Biochemist: The site on this dynein light chain from Cyclophyllidea poses a mixed chemical problem: an exposed strand edge offers backbone hydrogen bonds, while the surface beside it combines hydrophobic and charged side chains.

The target is MSLQKLKIDCEEGLLDTAIEAARKALSQSDSNRSRASYVRRVMDEKYGQAWCCVVGRDFGSELPYLPNHFAFFTVDNVSFLVCKSSENVIT

Our starting minibinder is MPPRRRARFRIGLPSKDGPGPGVVIGTVYVDFDVSDPEALRDLQDILDNLQYGFPDARLVVEVRPI

Predicted complex (target, then binder):
Amino acid sequence: MSLQKLKIDCEEGLLDTAIEAARKALSQSDSNRSRASYVRRVMDEKYGQAWCCVVGRDFGSELPYLPNHFAFFTVDNVSFLVCKSSENVIT
Amino acid sequence: MPPRRRARFRIGLPSKDGPGPGVVIGTVYVDFDVSDPEALRDLQDILDNLQYGFPDARLVVEVRPI
Repeated sequence: MSLQKLKIDCEEGLLDTAIEAARKALSQSDSNRSRASYVRRVMDEKYGQAWCCVVGRDFGSELPYLPNHFAFFTVDNVSFLVCKSSENVIT
Repeated sequence: MPPRRRARFRIGLPSKDGPGPGVVIGTVYVDFDVSDPEALRDLQDILDNLQYGFPDARLVVEVRPI
């Protein structure tokens, strides 16, 4: 499996979790919906709600994420965007 | 060459009236092939995931050729 990090703004432990979840999602599903749902659930469970996960090919983004909670990477030509929204900040 | 399209998902916080997204706080671009039978499903999945992450946002999607 190949890994390409596109934009990372998170701690290594969080990144490792996101990449491992992405690899597992690829091995257990051919559906990008199922892959995104799986990764989102892993991140919500380990790091608290709410995580946004987008899975696909040929996409880019500019999202208002909580600092230190963003990973955008490609595994085997499938791109995974994983971030926690700044709009979930306590008001 | 199959025709390619770009879907632009604008994520906005509506401030007042109007049909648009309001203040745009984020964007996702997806390039896809119109011949891809899963393309519309993938776009819907992205929309659903963005709505989950930004539950108070209004999402506007625009598709253009590239």

Structural biologist: The binder pairs its second strand with the target's edge and lays its helix alongside. All structures and effects on binding here are computed by a predictive model, not measured. The best design so far is the parent of each candidate.

Biochemist: Suppose I say I11T/N49H would impair recognition of the target. True?

Structural biologist: True, in the prediction, and no reliable pose emerges. The binder's first-strand I11 only grazes target L63, while its helical N49 hydrogen-bonds to target R40 and the C53 backbone. Histidine may fit that polar spot poorly, but the changes cannot be separated. The parent stays.

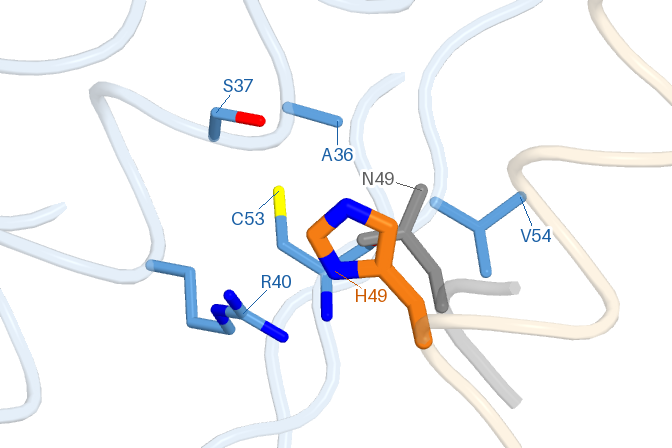
N49H near target R40 and C53, with the old side chain gray, the new one orange and target residues blue. The close-ups each come from a single predicted structure, whose polar contacts are dashed; the text counts only contacts that most of the models share.

Biochemist: Is F54Y predicted to be the better binder?

Structural biologist: Yes, predicted better. In the loop after the binder's helix, phenylalanine rests against target L63, P64 and S85. Tyrosine keeps those contacts, reaches target C52 and hydrogen-bonds to the P64 backbone, so its hydroxyl probably anchors a ring that already fits. This becomes the parent.

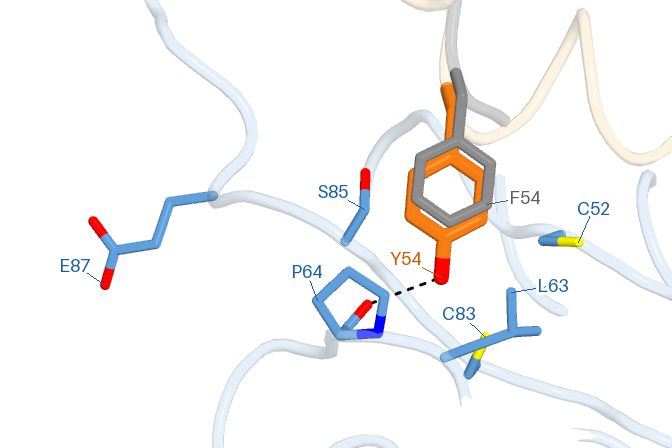
F54Y with target C52, L63, P64 and S85.

Biochemist: After G26R, does the binder hold on more or less avidly?

Structural biologist: Far less avidly, by prediction, with no trustworthy pose. This second-strand glycine lies just within reach of target E62 and P64. There may be no room for arginine, whatever its attraction to glutamate. We keep glycine.

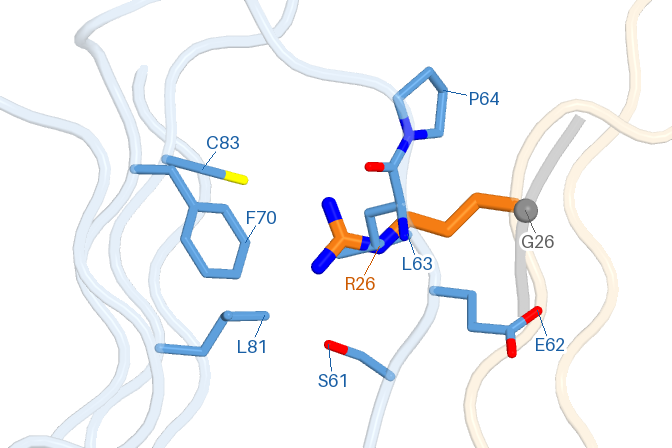
G26R laid onto the earlier design's pose, near target E62, L63 and P64.

Biochemist: Does binding survive G53A intact?

Structural biologist: Yes, and it is predicted to improve. At the end of the binder's helix, alanine keeps glycine's backbone hydrogen bond to target S85 and adds contact with target C52. The methyl plausibly fills a small gap and steadies the helix, outweighing losses such as the salt bridge from binder D45 to target R33. The parent now carries G53A too.

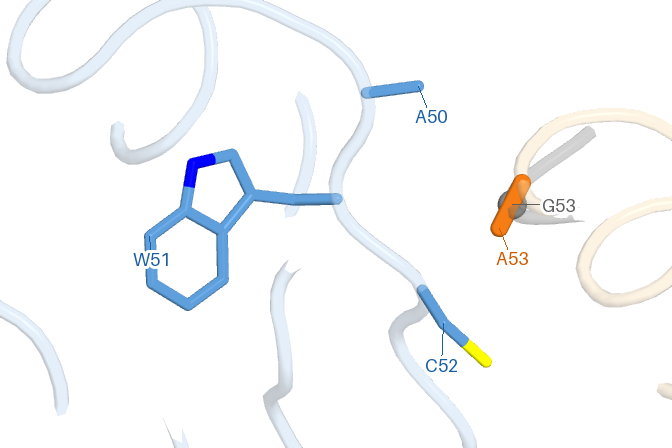
G53A beside target A50, W51 and C52.

Biochemist: Does Y52N improve complementarity at the interface?

Structural biologist: No, predicted binding worsens sharply. The binder's helical tyrosine lies against target R40, D44 and A50 and hydrogen-bonds to D44. Asparagine, apparently too short, hardly reaches R40, and binder N49 loses its bond to that arginine. Tyrosine stays.

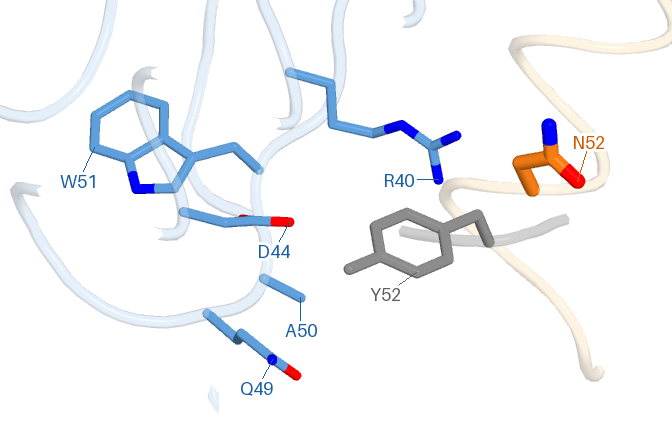
Y52N with target R40, D44 and A50.

Biochemist: I propose that A53L would impair recognition. Is that so?

Structural biologist: It is, and the predicted loss is large. Leucine touches target C83 and S85 as well as C52, but the backbone bond to S85 disappears, as do binder N49's contacts with target R40 and C53. A gap that suits a methyl seems too tight for leucine, so alanine remains.

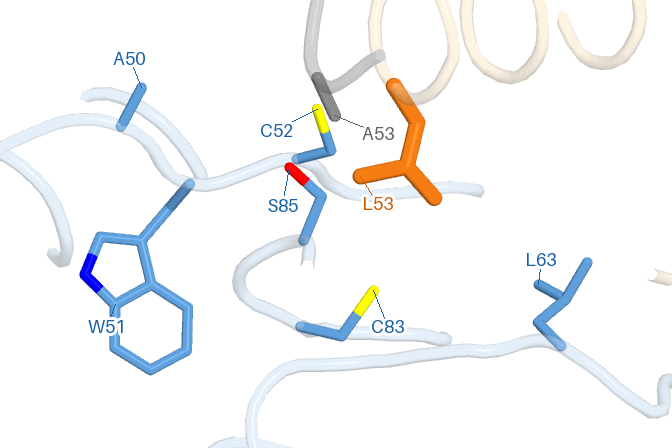
A53L among target C52, C83 and S85.

Biochemist: Would the N49Q variant be the better binder?

Structural biologist: No, predicted much worse. The longer amide abandons target R40 and C53 for A36, V54 and the V55 backbone. The pose shifts, and binder D31 loses its strand pairing with target D58. The extra methylene seems to put the amide out of register, and the parent stands.

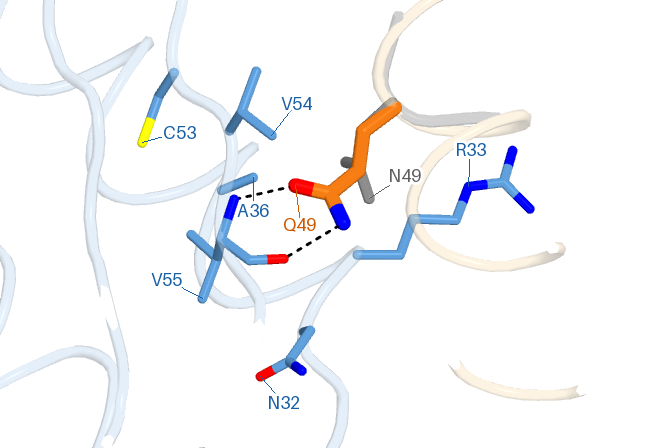
N49Q near target A36, C53, V54 and V55, with the old binder laid onto the new pose.

Biochemist: With F9Y, is binding more or less avid?

Structural biologist: Less avid, the model suggests. Neither ring makes lasting target contact from the binder's first strand. Binder R6 replaces R4 as the partner of target D58, and binder L13 meets target L63, but these contacts do not explain the decline. We retain phenylalanine.

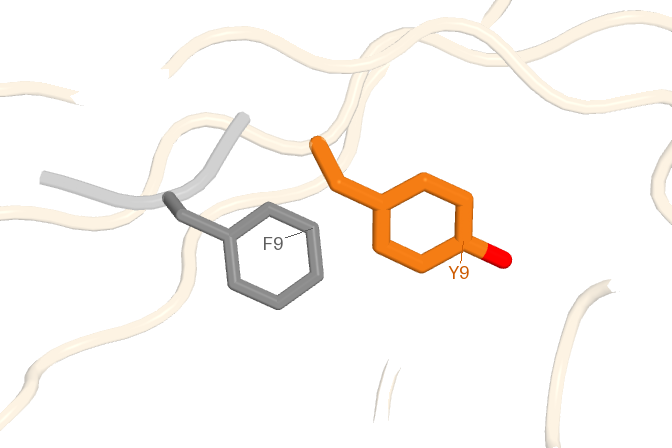
F9Y with the old binder laid onto the new pose and no target residue close enough to draw.

Biochemist: Does binding come through Y52R intact?

Structural biologist: No, it is predicted to weaken greatly. Arginine forms a salt bridge with target D44 and a hydrogen bond to the W51 backbone, but brings positive charge against target R40. Binder N49 also loses hold of target R40 and C53. The neutral ring probably suits these opposite charges better, and it stays.

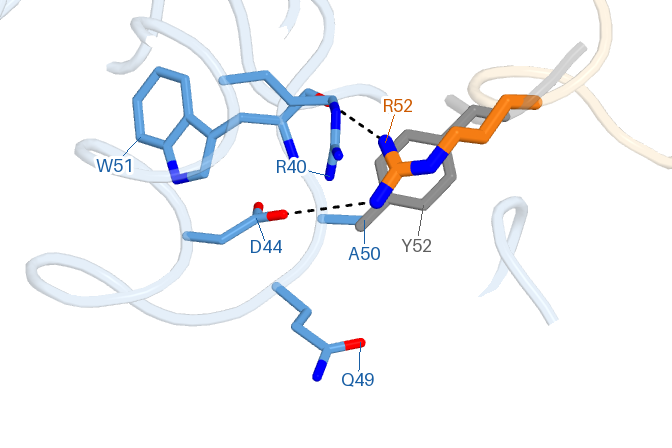
Y52R with target R40, D44 and W51.

Biochemist: Does R4S improve the fit to the target?

Structural biologist: No, predicted binding is about the same. The binder's first strand gives up its salt bridge to target D58, and serine finds no steady partner. That ion pair seems to contribute little. With nothing gained, the parent is unchanged.

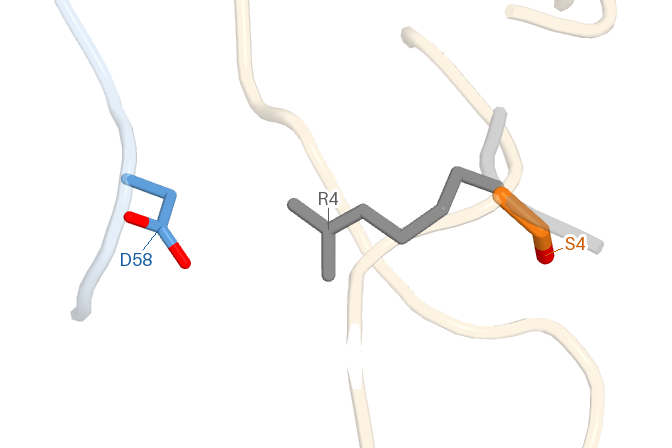
R4S near target D58.

Biochemist: V28F/D45E would impair recognition: true or false?

Structural biologist: True, severely so in the prediction. On the binder's pairing strand, valine contacts target L63, whereas phenylalanine meets V54, F59 and S61. In the binder's helix, glutamate touches target R33 just as aspartate does. Crowding by the ring is plausible, though neither change is tested alone. Neither is kept.

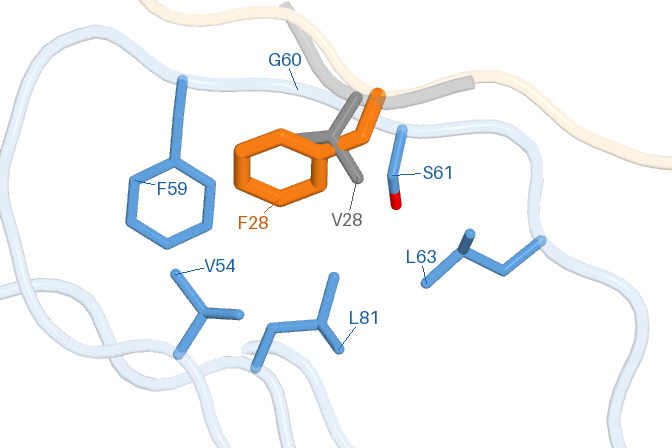
V28F with target V54, F59, S61 and L63.

Biochemist: Is I46V/L50F expected to bind better?

Structural biologist: No, far worse, and the model cannot place it with confidence. In the parent's helix, I46 sits against target V54 and L50 against target L63. Shrinking one and enlarging the other may spoil that hydrophobic fit, although either could be responsible. The parent remains.

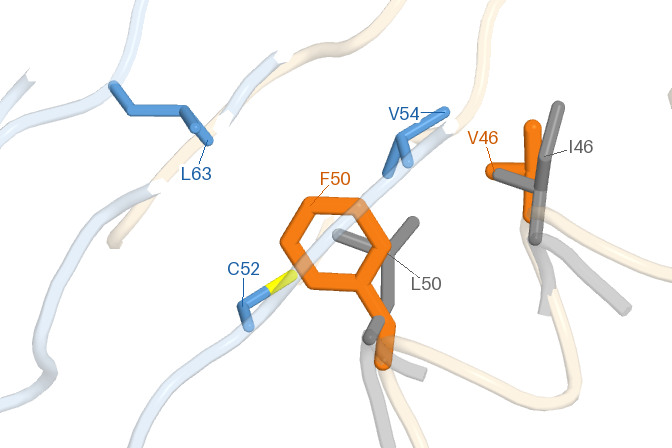
I46V/L50F near target C52, V54 and L63.

Biochemist: After Y29W/D31N, does it bind more or less avidly?

Structural biologist: More avidly, according to the prediction. Both positions on the binder's second strand keep their backbone pairing, with target G60 and D58 respectively. Tryptophan additionally covers target G60, S61 and E62, while asparagine touches and hydrogen-bonds to D58. Broader packing and the removal of an acid beside an acid could both help; I cannot divide the credit. Although binder N49 loses its bond to target C53, this is the new parent.

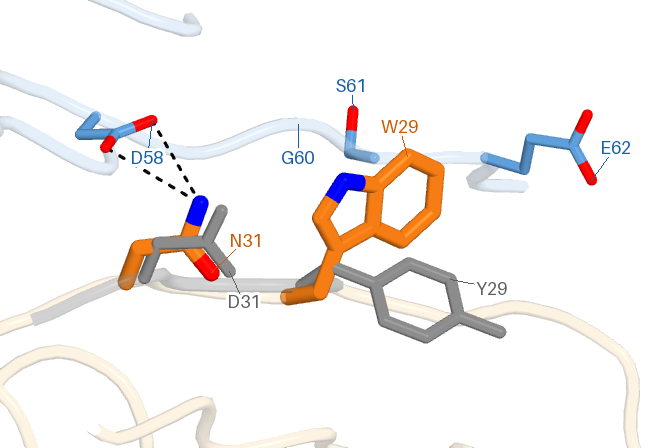
Y29W/D31N along target D58, G60, S61 and E62.

Biochemist: Is binding preserved with T27V/Y52R?

Structural biologist: No, it weakens in the model. Valine maintains the binder strand's backbone bond to target E62. Arginine again pairs with target D44 while sitting close to R40, which loses its bond to binder N49. I suspect the arginine, but this candidate alone cannot settle it. We keep the parent.

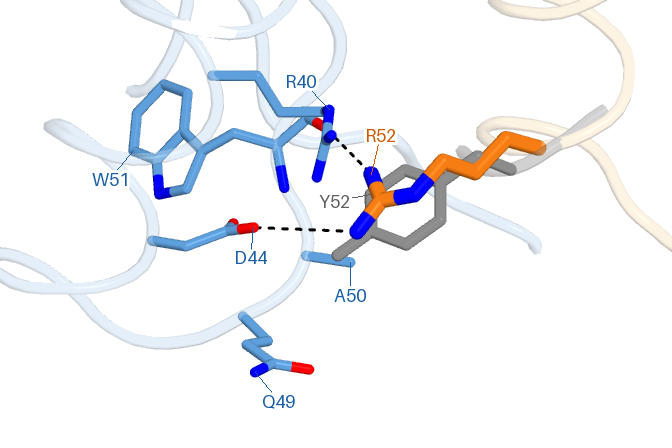
Y52R with target R40, D44 and W51.

Biochemist: Does Y52R by itself improve complementarity in this parent?

Structural biologist: No, computed binding worsens, so no change at binder position 27 is needed for a loss. Arginine still meets the like charge of target R40, now without a salt bridge to D44. Binder N49 and N31 also lose hydrogen bonds to target R40 and D58 respectively. Tyrosine is retained.

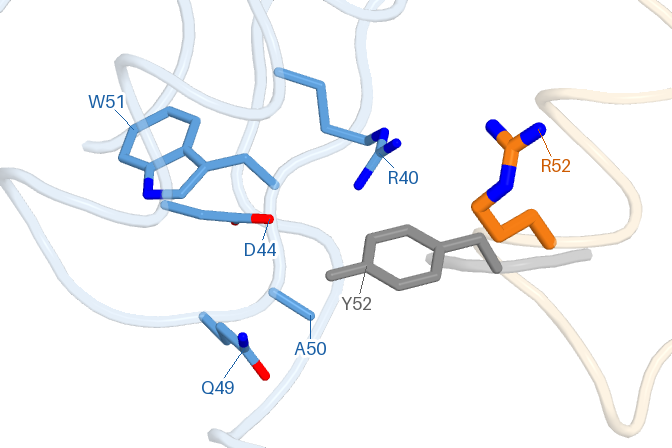
Y52R near target R40, D44 and A50.

Biochemist: Is it true that T27I/N49Q would impair recognition?

Structural biologist: Yes, as predicted here. Isoleucine preserves the backbone pairing with target E62, but glutamine trades target R40 for A36, V54 and V55. Binder D36 and D42 gain salt bridges to target R57, while binder I25, I46 and L50 lose hydrophobic contacts. That looks like a poor exchange, and neither change carries forward.

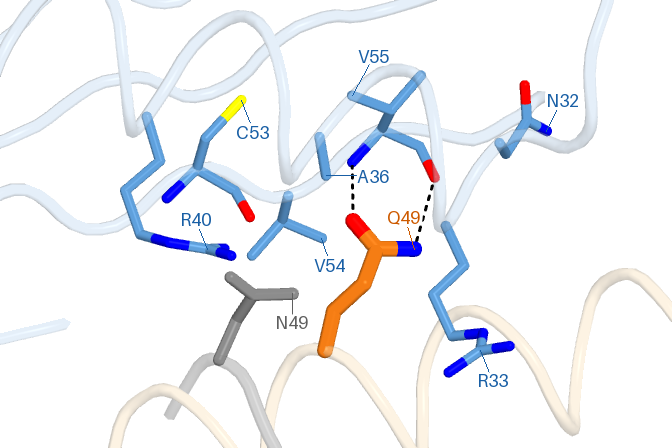
T27I/N49Q at binder position 49, with target A36, R40, V54 and V55.

Biochemist: And is N49Q alone the better binder against this parent?

Structural biologist: No, predicted worse. Glutamine again leaves target R40 for the V55 backbone. Despite new salt bridges to target R57 and R33, binder L50 parts from target L63 and binder Y52 from target D44. The longer side chain appears sufficient to unsettle the helix, so asparagine stays.

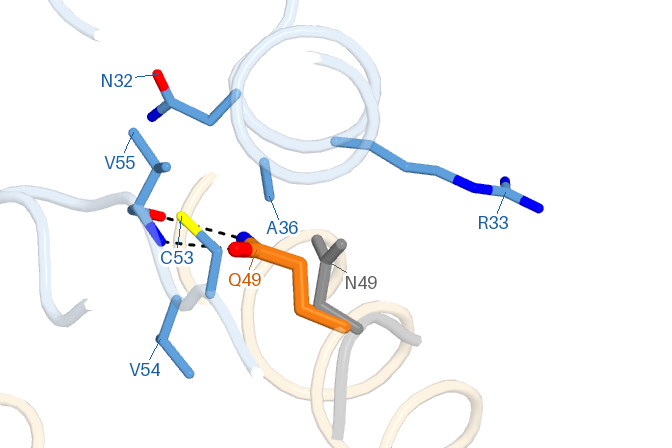
N49Q near target A36, V54 and V55, with the old binder laid onto the new pose.

Biochemist: Which design comes out best overall?

Structural biologist: The one carrying Y29W/D31N/G53A/F54Y. It is predicted to bind far better than the starting design, with a confidently modelled interface.

Its sequence is MPPRRRARFRIGLPSKDGPGPGVVIGTVWVNFDVSDPEALRDLQDILDNLQYAYPDARLVVEVRPI

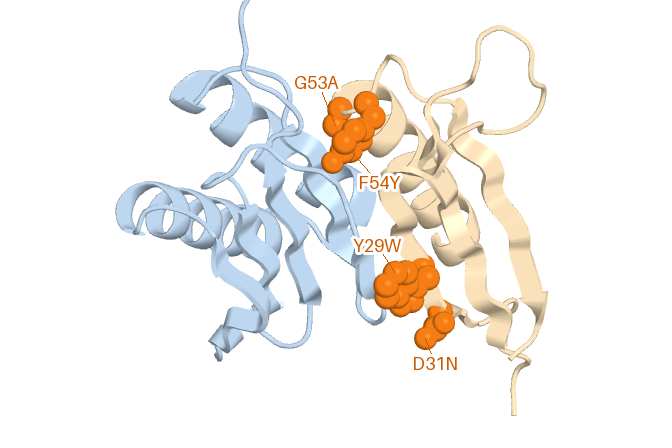
The final complex, with the target pale blue, the binder pale orange and side chains that differ from the start as orange spheres.

Biochemist: So what does this target want from a binder?

Structural biologist: The predictions favor a strand whose positions 27, 29 and 31 pair with the backbone of target E62, G60 and D58, with tryptophan at 29 and asparagine at 31 favored as a pair. Binder I25, V28, V30, I46 and L50 supply aliphatic packing against target P64, L63, F59 and V54. Toward the end of the helix, they favor a short amide at binder 49 for target R40, tyrosine at 52 spanning target R40 and D44, a methyl at 53 against target C52, and tyrosine at 54 reaching the target's P64 backbone.

They disfavor bulk at binder 26 and 53, a longer amide at 49, and a short or positive side chain at 52. Aromatics at 28 and 50 are suspect, though seen only alongside other changes. In these models, added salt bridges do not make up for disturbed packing and hydrogen bonds.